Sequence variants of a minibinder against ribosomal protein bL9

Target, large ribosomal subunit protein bL9 from Desulfotalea psychrophila: MKLILKETISTLGREGDLIDVKAGYGRNYLLPQGKAVLATATNVAELEKNQAEIQAKIAKETAIAEKVAEKLQAINLVIEQLAGDDGRLFGSVTNSDICAALAAQDIVLDKRQIILPDPIKTVSETPVLIKVGFQVATEVVVKVVPLSTKA

Starting minibinder, 94 residues: MIAAEKLKKLLKKVKHKKFRKIIKVMLKMIKAIIDDDVKKAKKNYKKLIKAVKDVLKNEKSQIRKYSNVLAIALDMIEEYKKEYGVKDDEDSDN

A model of the two together, with the target as the first chain:
């Protein structure tokens, strides 16, 4: 069954893509929910008519993601934490802590965009993956340093 | 199809064994979803989670180079969770 996507679906494609799926999946899920339409000659012609609008929407989404990625690549993210003499933190640095540190530098993200499989438990420089858009991510190095006790 | 085509092109470029595995698992998951094979889709979803967690923990120096592969995988995981998030108690997290 050949369909045209009406919305972006990560396992299938982007809005406006022509896809081929098993008939049950198309008839019982994609078509009834308006996620796709049949790839008839009429619907293909309508897609071609709207191509500029679809491409403009995609370009706008891409530009927003690239702008956020540029900001992330330009920052130095340093988090101070209490640590023992061996470099072990008394607590840990979590997604929420990184999110708060980014917000302090005027980069407001959702903590779910910050991909950290385990909390950081040591004084370290840890590469952390940040999702900035549909199928776009960038790396930020999080530098965890000992909290200063001088003065 | 178009998602699968993008991943097949990436598989030609990617040489790192673990990231190639991630792409192959994603392709199997897509095929299972398109074929409405729920059991096989869930099996590959679990493998994908494990493979992504492994590289985030054990291949930190490669994260920047393969961030696009990881971004695709994370989107597929999140979307599958949204569709089937209340299914089984089976848990493969670390």

Binder helices 1 and 2 meet the target loop around Thr11 and Leu12, while helix 3 lies against target Pro117 and Asp118. Helix 4 crosses the target strands bearing Leu129, Lys131 and Glu139, then reaches target Ser10 and Tyr29. All structures and binding effects are computed, and none has been checked by experiment. Each variant is built on and compared with the best design so far, the incumbent.

Variant 1. Ala3His, in helix 1, scores far below the starting design. Histidine still touches target Thr11 and Leu12 and adds a hydrogen bond to target Gln135, but alanine's backbone hydrogen bond with Leu12 disappears. The ring probably holds the two backbones apart.

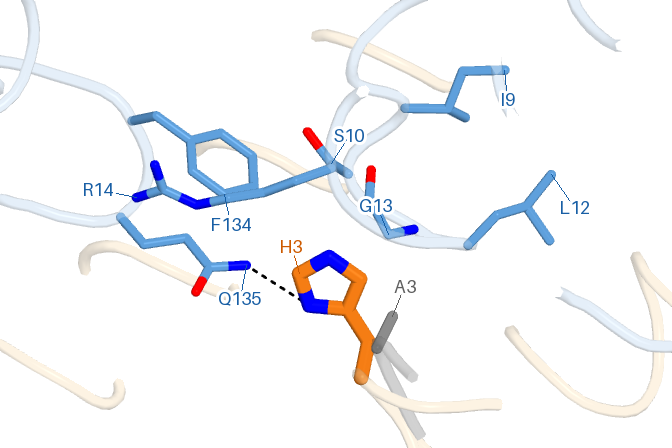
Ala3His near target Leu12 and Gln135, with the old side chain in gray, the new one in orange and target residues in blue. These views use one predicted model apiece and draw its polar contacts as dashes; a bond that most other predictions lack is treated as absent in the text.

Variant 2. Ala3Asn greatly reduces predicted binding. Asparagine bonds to the backbone of target Ser10 but loses both packing and backbone pairing with target Leu12, and binder Glu79 loses its bonds to Ser10. Both replacements suggest that position 3 has little spare room.

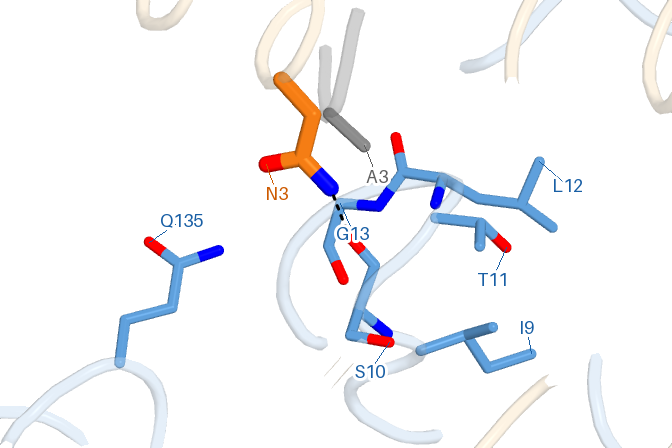
Ala3Asn with target Ser10, Thr11 and Leu12.

Variant 3. Lys60Ala with Glu83Phe, both in helix 4, is expected to hurt. Ala60 keeps the contact with target Pro127. Phe83 rests against target Tyr25 and Tyr29 but cannot make glutamate's hydrogen bond to Tyr29. That loss may matter, although neither edit is tested alone.

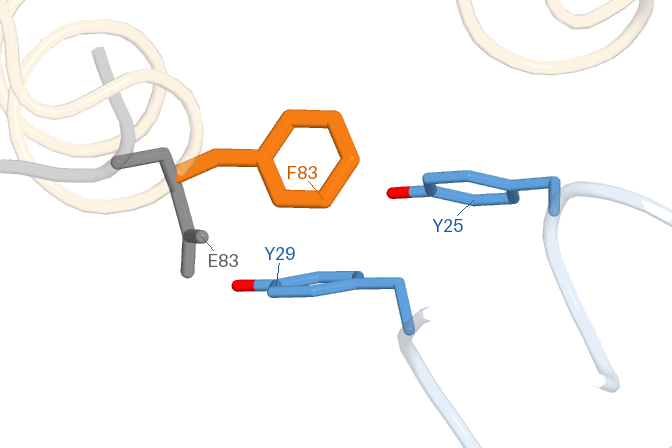
Glu83Phe with target Tyr25 and Tyr29.

Variant 4. Lys6Gln in helix 1 and Lys57Arg in helix 3 improve predicted binding, and both enter the incumbent. Each preserves an existing interaction: the hydrogen bond to target Gln135 and the salt bridge to target Asp118, respectively. Elsewhere, binder Asp36 meets target Tyr25, and the backbones of binder Asp75 and Met76 replace Glu79 as hydrogen-bond partners of target Ser10. The benefit may be indirect and cannot be assigned to either edit.

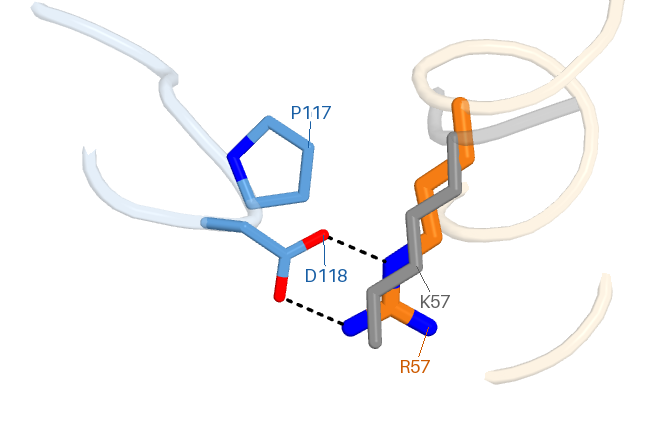
Lys57Arg with target Pro117 and Asp118.

Variant 5. With Ile33Pro in helix 2 and Glu79Asp in helix 4, predicted affinity is much lower. Pro33 gives up isoleucine's packing against target Thr11 and Tyr25, while Asp79 trades target Ile9 and Thr11 for a hydrogen bond to Ser10. Target Leu12 also loses its backbone bond with binder Ala3 and its contact with Ile34. Proline may distort the helix, though the shorter acid could contribute.

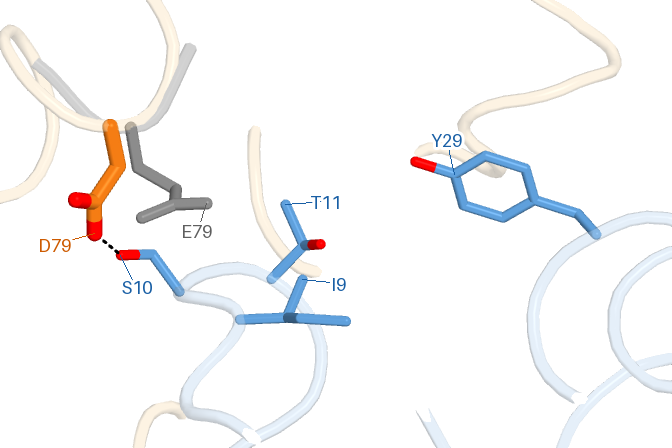
Glu79Asp with target Ile9, Ser10, Thr11 and Tyr29.

Variant 6. Ile2Lys, in the N-terminal loop, leaves predicted binding essentially unchanged and is not kept. Isoleucine lies against target Asp17, whereas lysine only grazes it and its neighbors, forming no salt bridge. This side chain appears to contribute little.

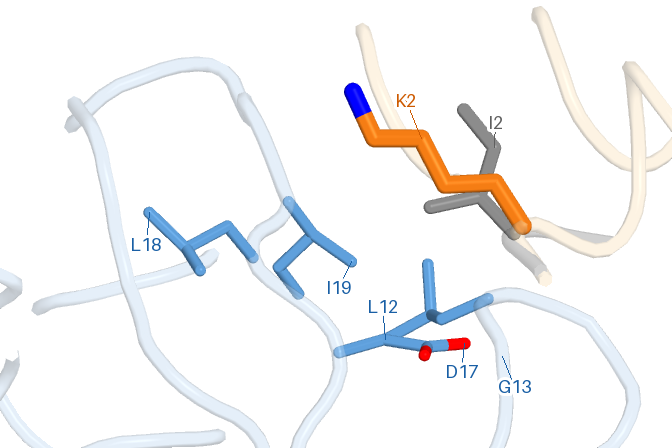
Ile2Lys with target Asp17, Leu18 and Ile19.

Variant 7. Ile33Phe scores below the incumbent. The ring retains contact with target Thr11 and Tyr25, but binder Ile34 leaves target Leu12, and the backbones of binder Met1 and Met76 lose their bonds to target Asp17 and Ser10. The extra bulk plausibly unseats the surrounding interface.

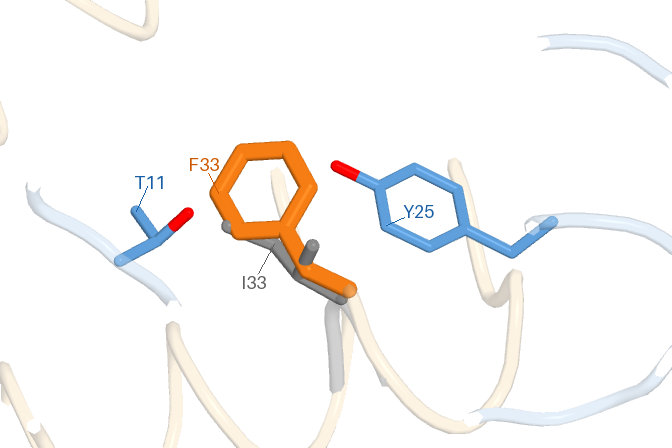
Ile33Phe with target Thr11 and Tyr25.

Variant 8. Ile30Thr, in helix 2, gives higher predicted affinity and is carried forward. A packing contact with target Thr11 becomes a hydrogen bond to its backbone, suggesting that a small hydroxyl-bearing side chain suits the polar edge of this loop. Binder Ile2 also gains a backbone bond to target Asp17, and binder Asp36 reaches target Lys22.

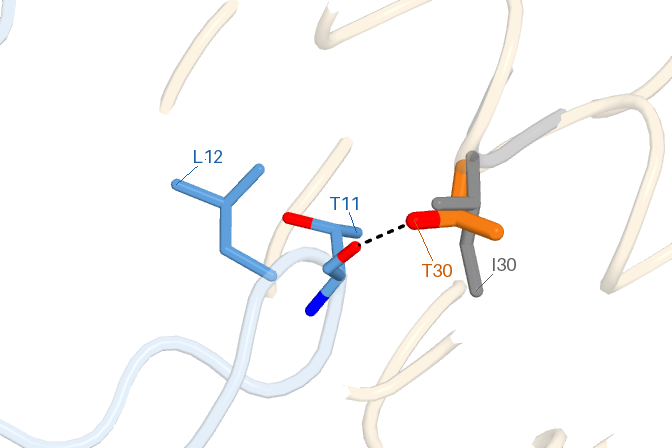
Ile30Thr with target Thr11 and Leu12.

Variant 9. Ile2Asn with the helix 4 edit Asp75Val is expected to hurt considerably. Asn2 loses the backbone bond to target Asp17. Val75 touches target Ser10, Phe134 and Gln135 but forfeits the salt bridge to target Lys131 and the hydrogen bonds to Ser10 and Gln135. Since position 2 tolerates lysine, the missing aspartate is the likelier cause, though this pair cannot establish it.

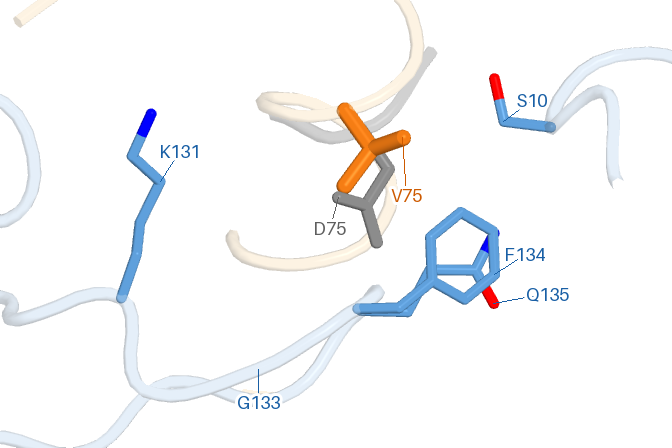
Asp75Val with target Ser10, Lys131, Phe134 and Gln135.

Variant 10. Glu83Gln with Asp93Ile, in the C-terminal tail, scores above the incumbent and replaces it. Gln83 sheds a charge while keeping the hydrogen bond to target Tyr25 and the packing against Tyr25 and Tyr29. Ile93 brushes target Ile115 and Pro117, where aspartate has no lasting contact, and binder Asn94 now bonds to the backbones of target Ile114 and Leu116. A more hydrophobic tail may settle more readily here, but the credit belongs to the pair.

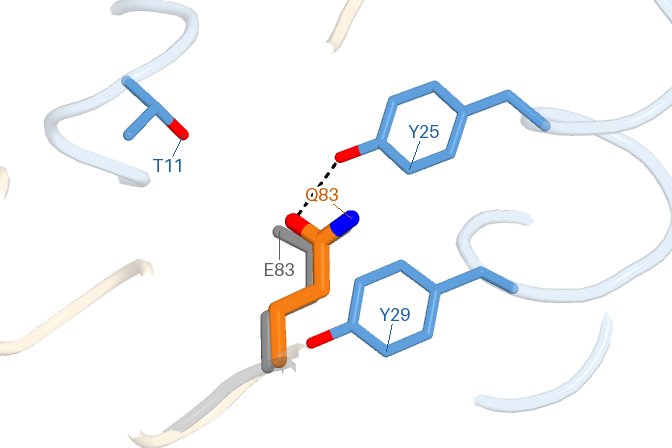
Glu83Gln with target Thr11, Tyr25 and Tyr29.

Variant 11. Leu56Phe in helix 3 and Arg64Met in helix 4 score about level with the incumbent, which stays. Phe56 extends its packing from target Pro117 and Leu129 to Ile115. Met64 keeps the backbone bond to target Glu139 and adds contact with Thr138. Losses nearby, including the bond from binder Ser67 to target Ala137, may offset these gains.

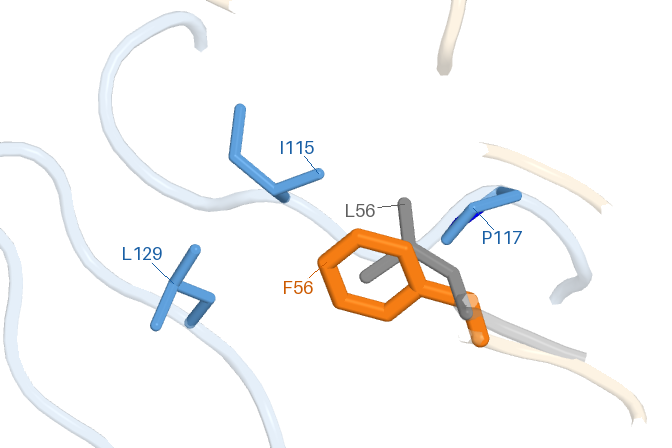
Leu56Phe with target Ile115, Pro117 and Leu129.

Variant 12. Thr30Ile with Asp75Pro reduces predicted binding. The first edit reverses variant 8, removing the hydrogen bond to target Thr11. Pro75 retains the backbone bond to target Ser10 but loses the contacts with target Lys131, Phe134 and Gln135, and may strain helix 4. Both edits probably contribute.

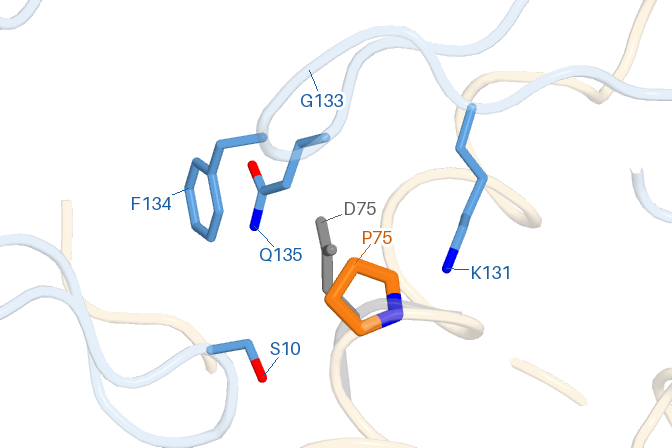
Asp75Pro with target Ser10, Lys131, Phe134 and Gln135.

Variant 13. With Arg64Lys, predicted affinity is about the same, and arginine is retained. Either residue lies against target Glu139 and bonds to it through the binder backbone, which may explain the tolerance. Binder Ile63 loses contact with Glu139 at no evident cost.

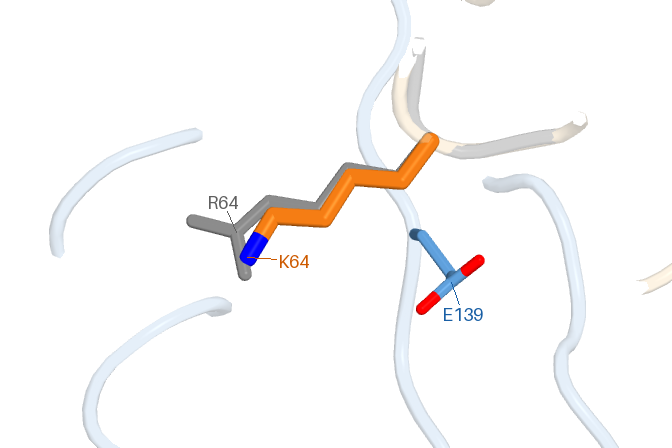
Arg64Lys with target Glu139.

Variant 14. Arg57Leu with the helix 4 edit Ile63Arg has little effect on predicted binding, and neither is adopted. Leu57 still touches target Pro117 and Asp118 but cannot form the salt bridge. Arg63 leaves target Leu129, forms a salt bridge with target Glu139 and bonds to the backbone of Pro127. One ion pair may compensate for the other.

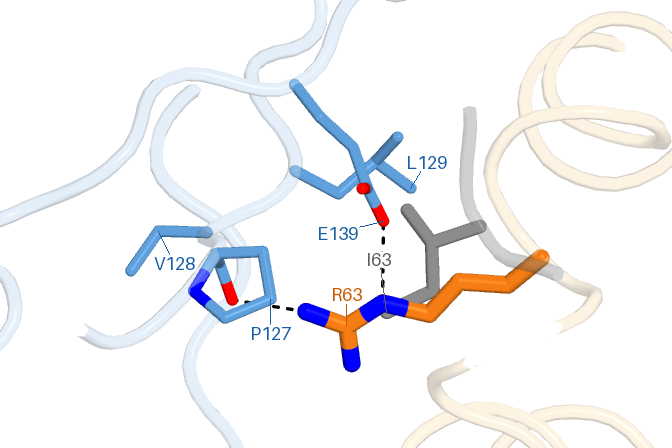
Ile63Arg with target Pro127, Leu129 and Glu139.

Variant 15. Ile34Met in helix 2 and Ile72Ala in helix 4 are together expected neither to help nor to hurt appreciably, so the incumbent stands. Methionine reproduces isoleucine's packing against target Leu12 and Val21 and its backbone bond with Lys22. Ala72 no longer reaches target Gln135, suggesting that this contact is minor.

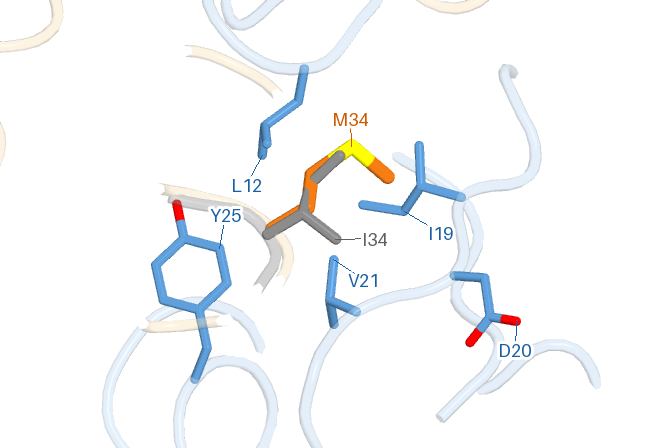
Ile34Met with target Leu12, Val21 and Tyr25.

The best design overall is variant 10, which carries Lys6Gln, Ile30Thr, Lys57Arg, Glu83Gln and Asp93Ile and scores far above the start, with a confidently predicted interface.

Final sequence: MIAAEQLKKLLKKVKHKKFRKIIKVMLKMTKAIIDDDVKKAKKNYKKLIKAVKDVLRNEKSQIRKYSNVLAIALDMIEEYKKQYGVKDDEDSIN

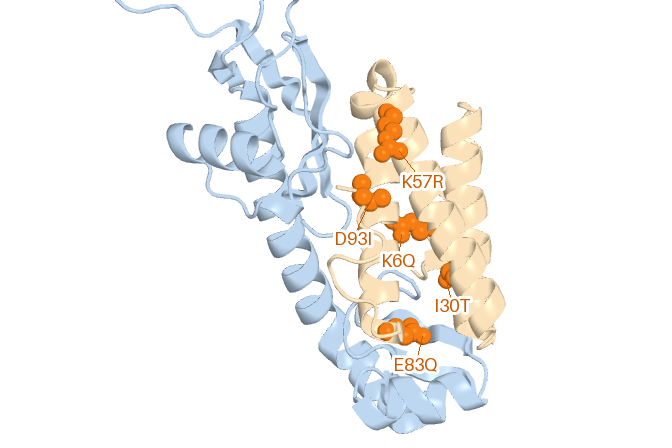
The final complex, with the target in pale blue, the binder in pale orange and side chains that differ from the start as orange spheres.

The predictions favor a close fit to the target's Ser10–Leu12 loop: a small alanine at binder position 3, a hydrogen-bonding threonine at 30, isoleucine at 33 and a hydrophobic residue at 34. Along helix 4, they favor aspartate at 75 opposite target Lys131, alongside nonpolar packing from binder Leu70, Ala71 and Leu74, which are not varied. Glutamine at 6 and 83, arginine at 57 and isoleucine at 93 are also favored, although the evidence for these, as for Asp75, comes only from paired edits. Positions 2, 56, 63, 64 and 72 appear more permissive. The models argue against larger side chains at 3 or 33 and, less directly, against proline in the contacting helices or the loss of polar bonding at 75 or 83.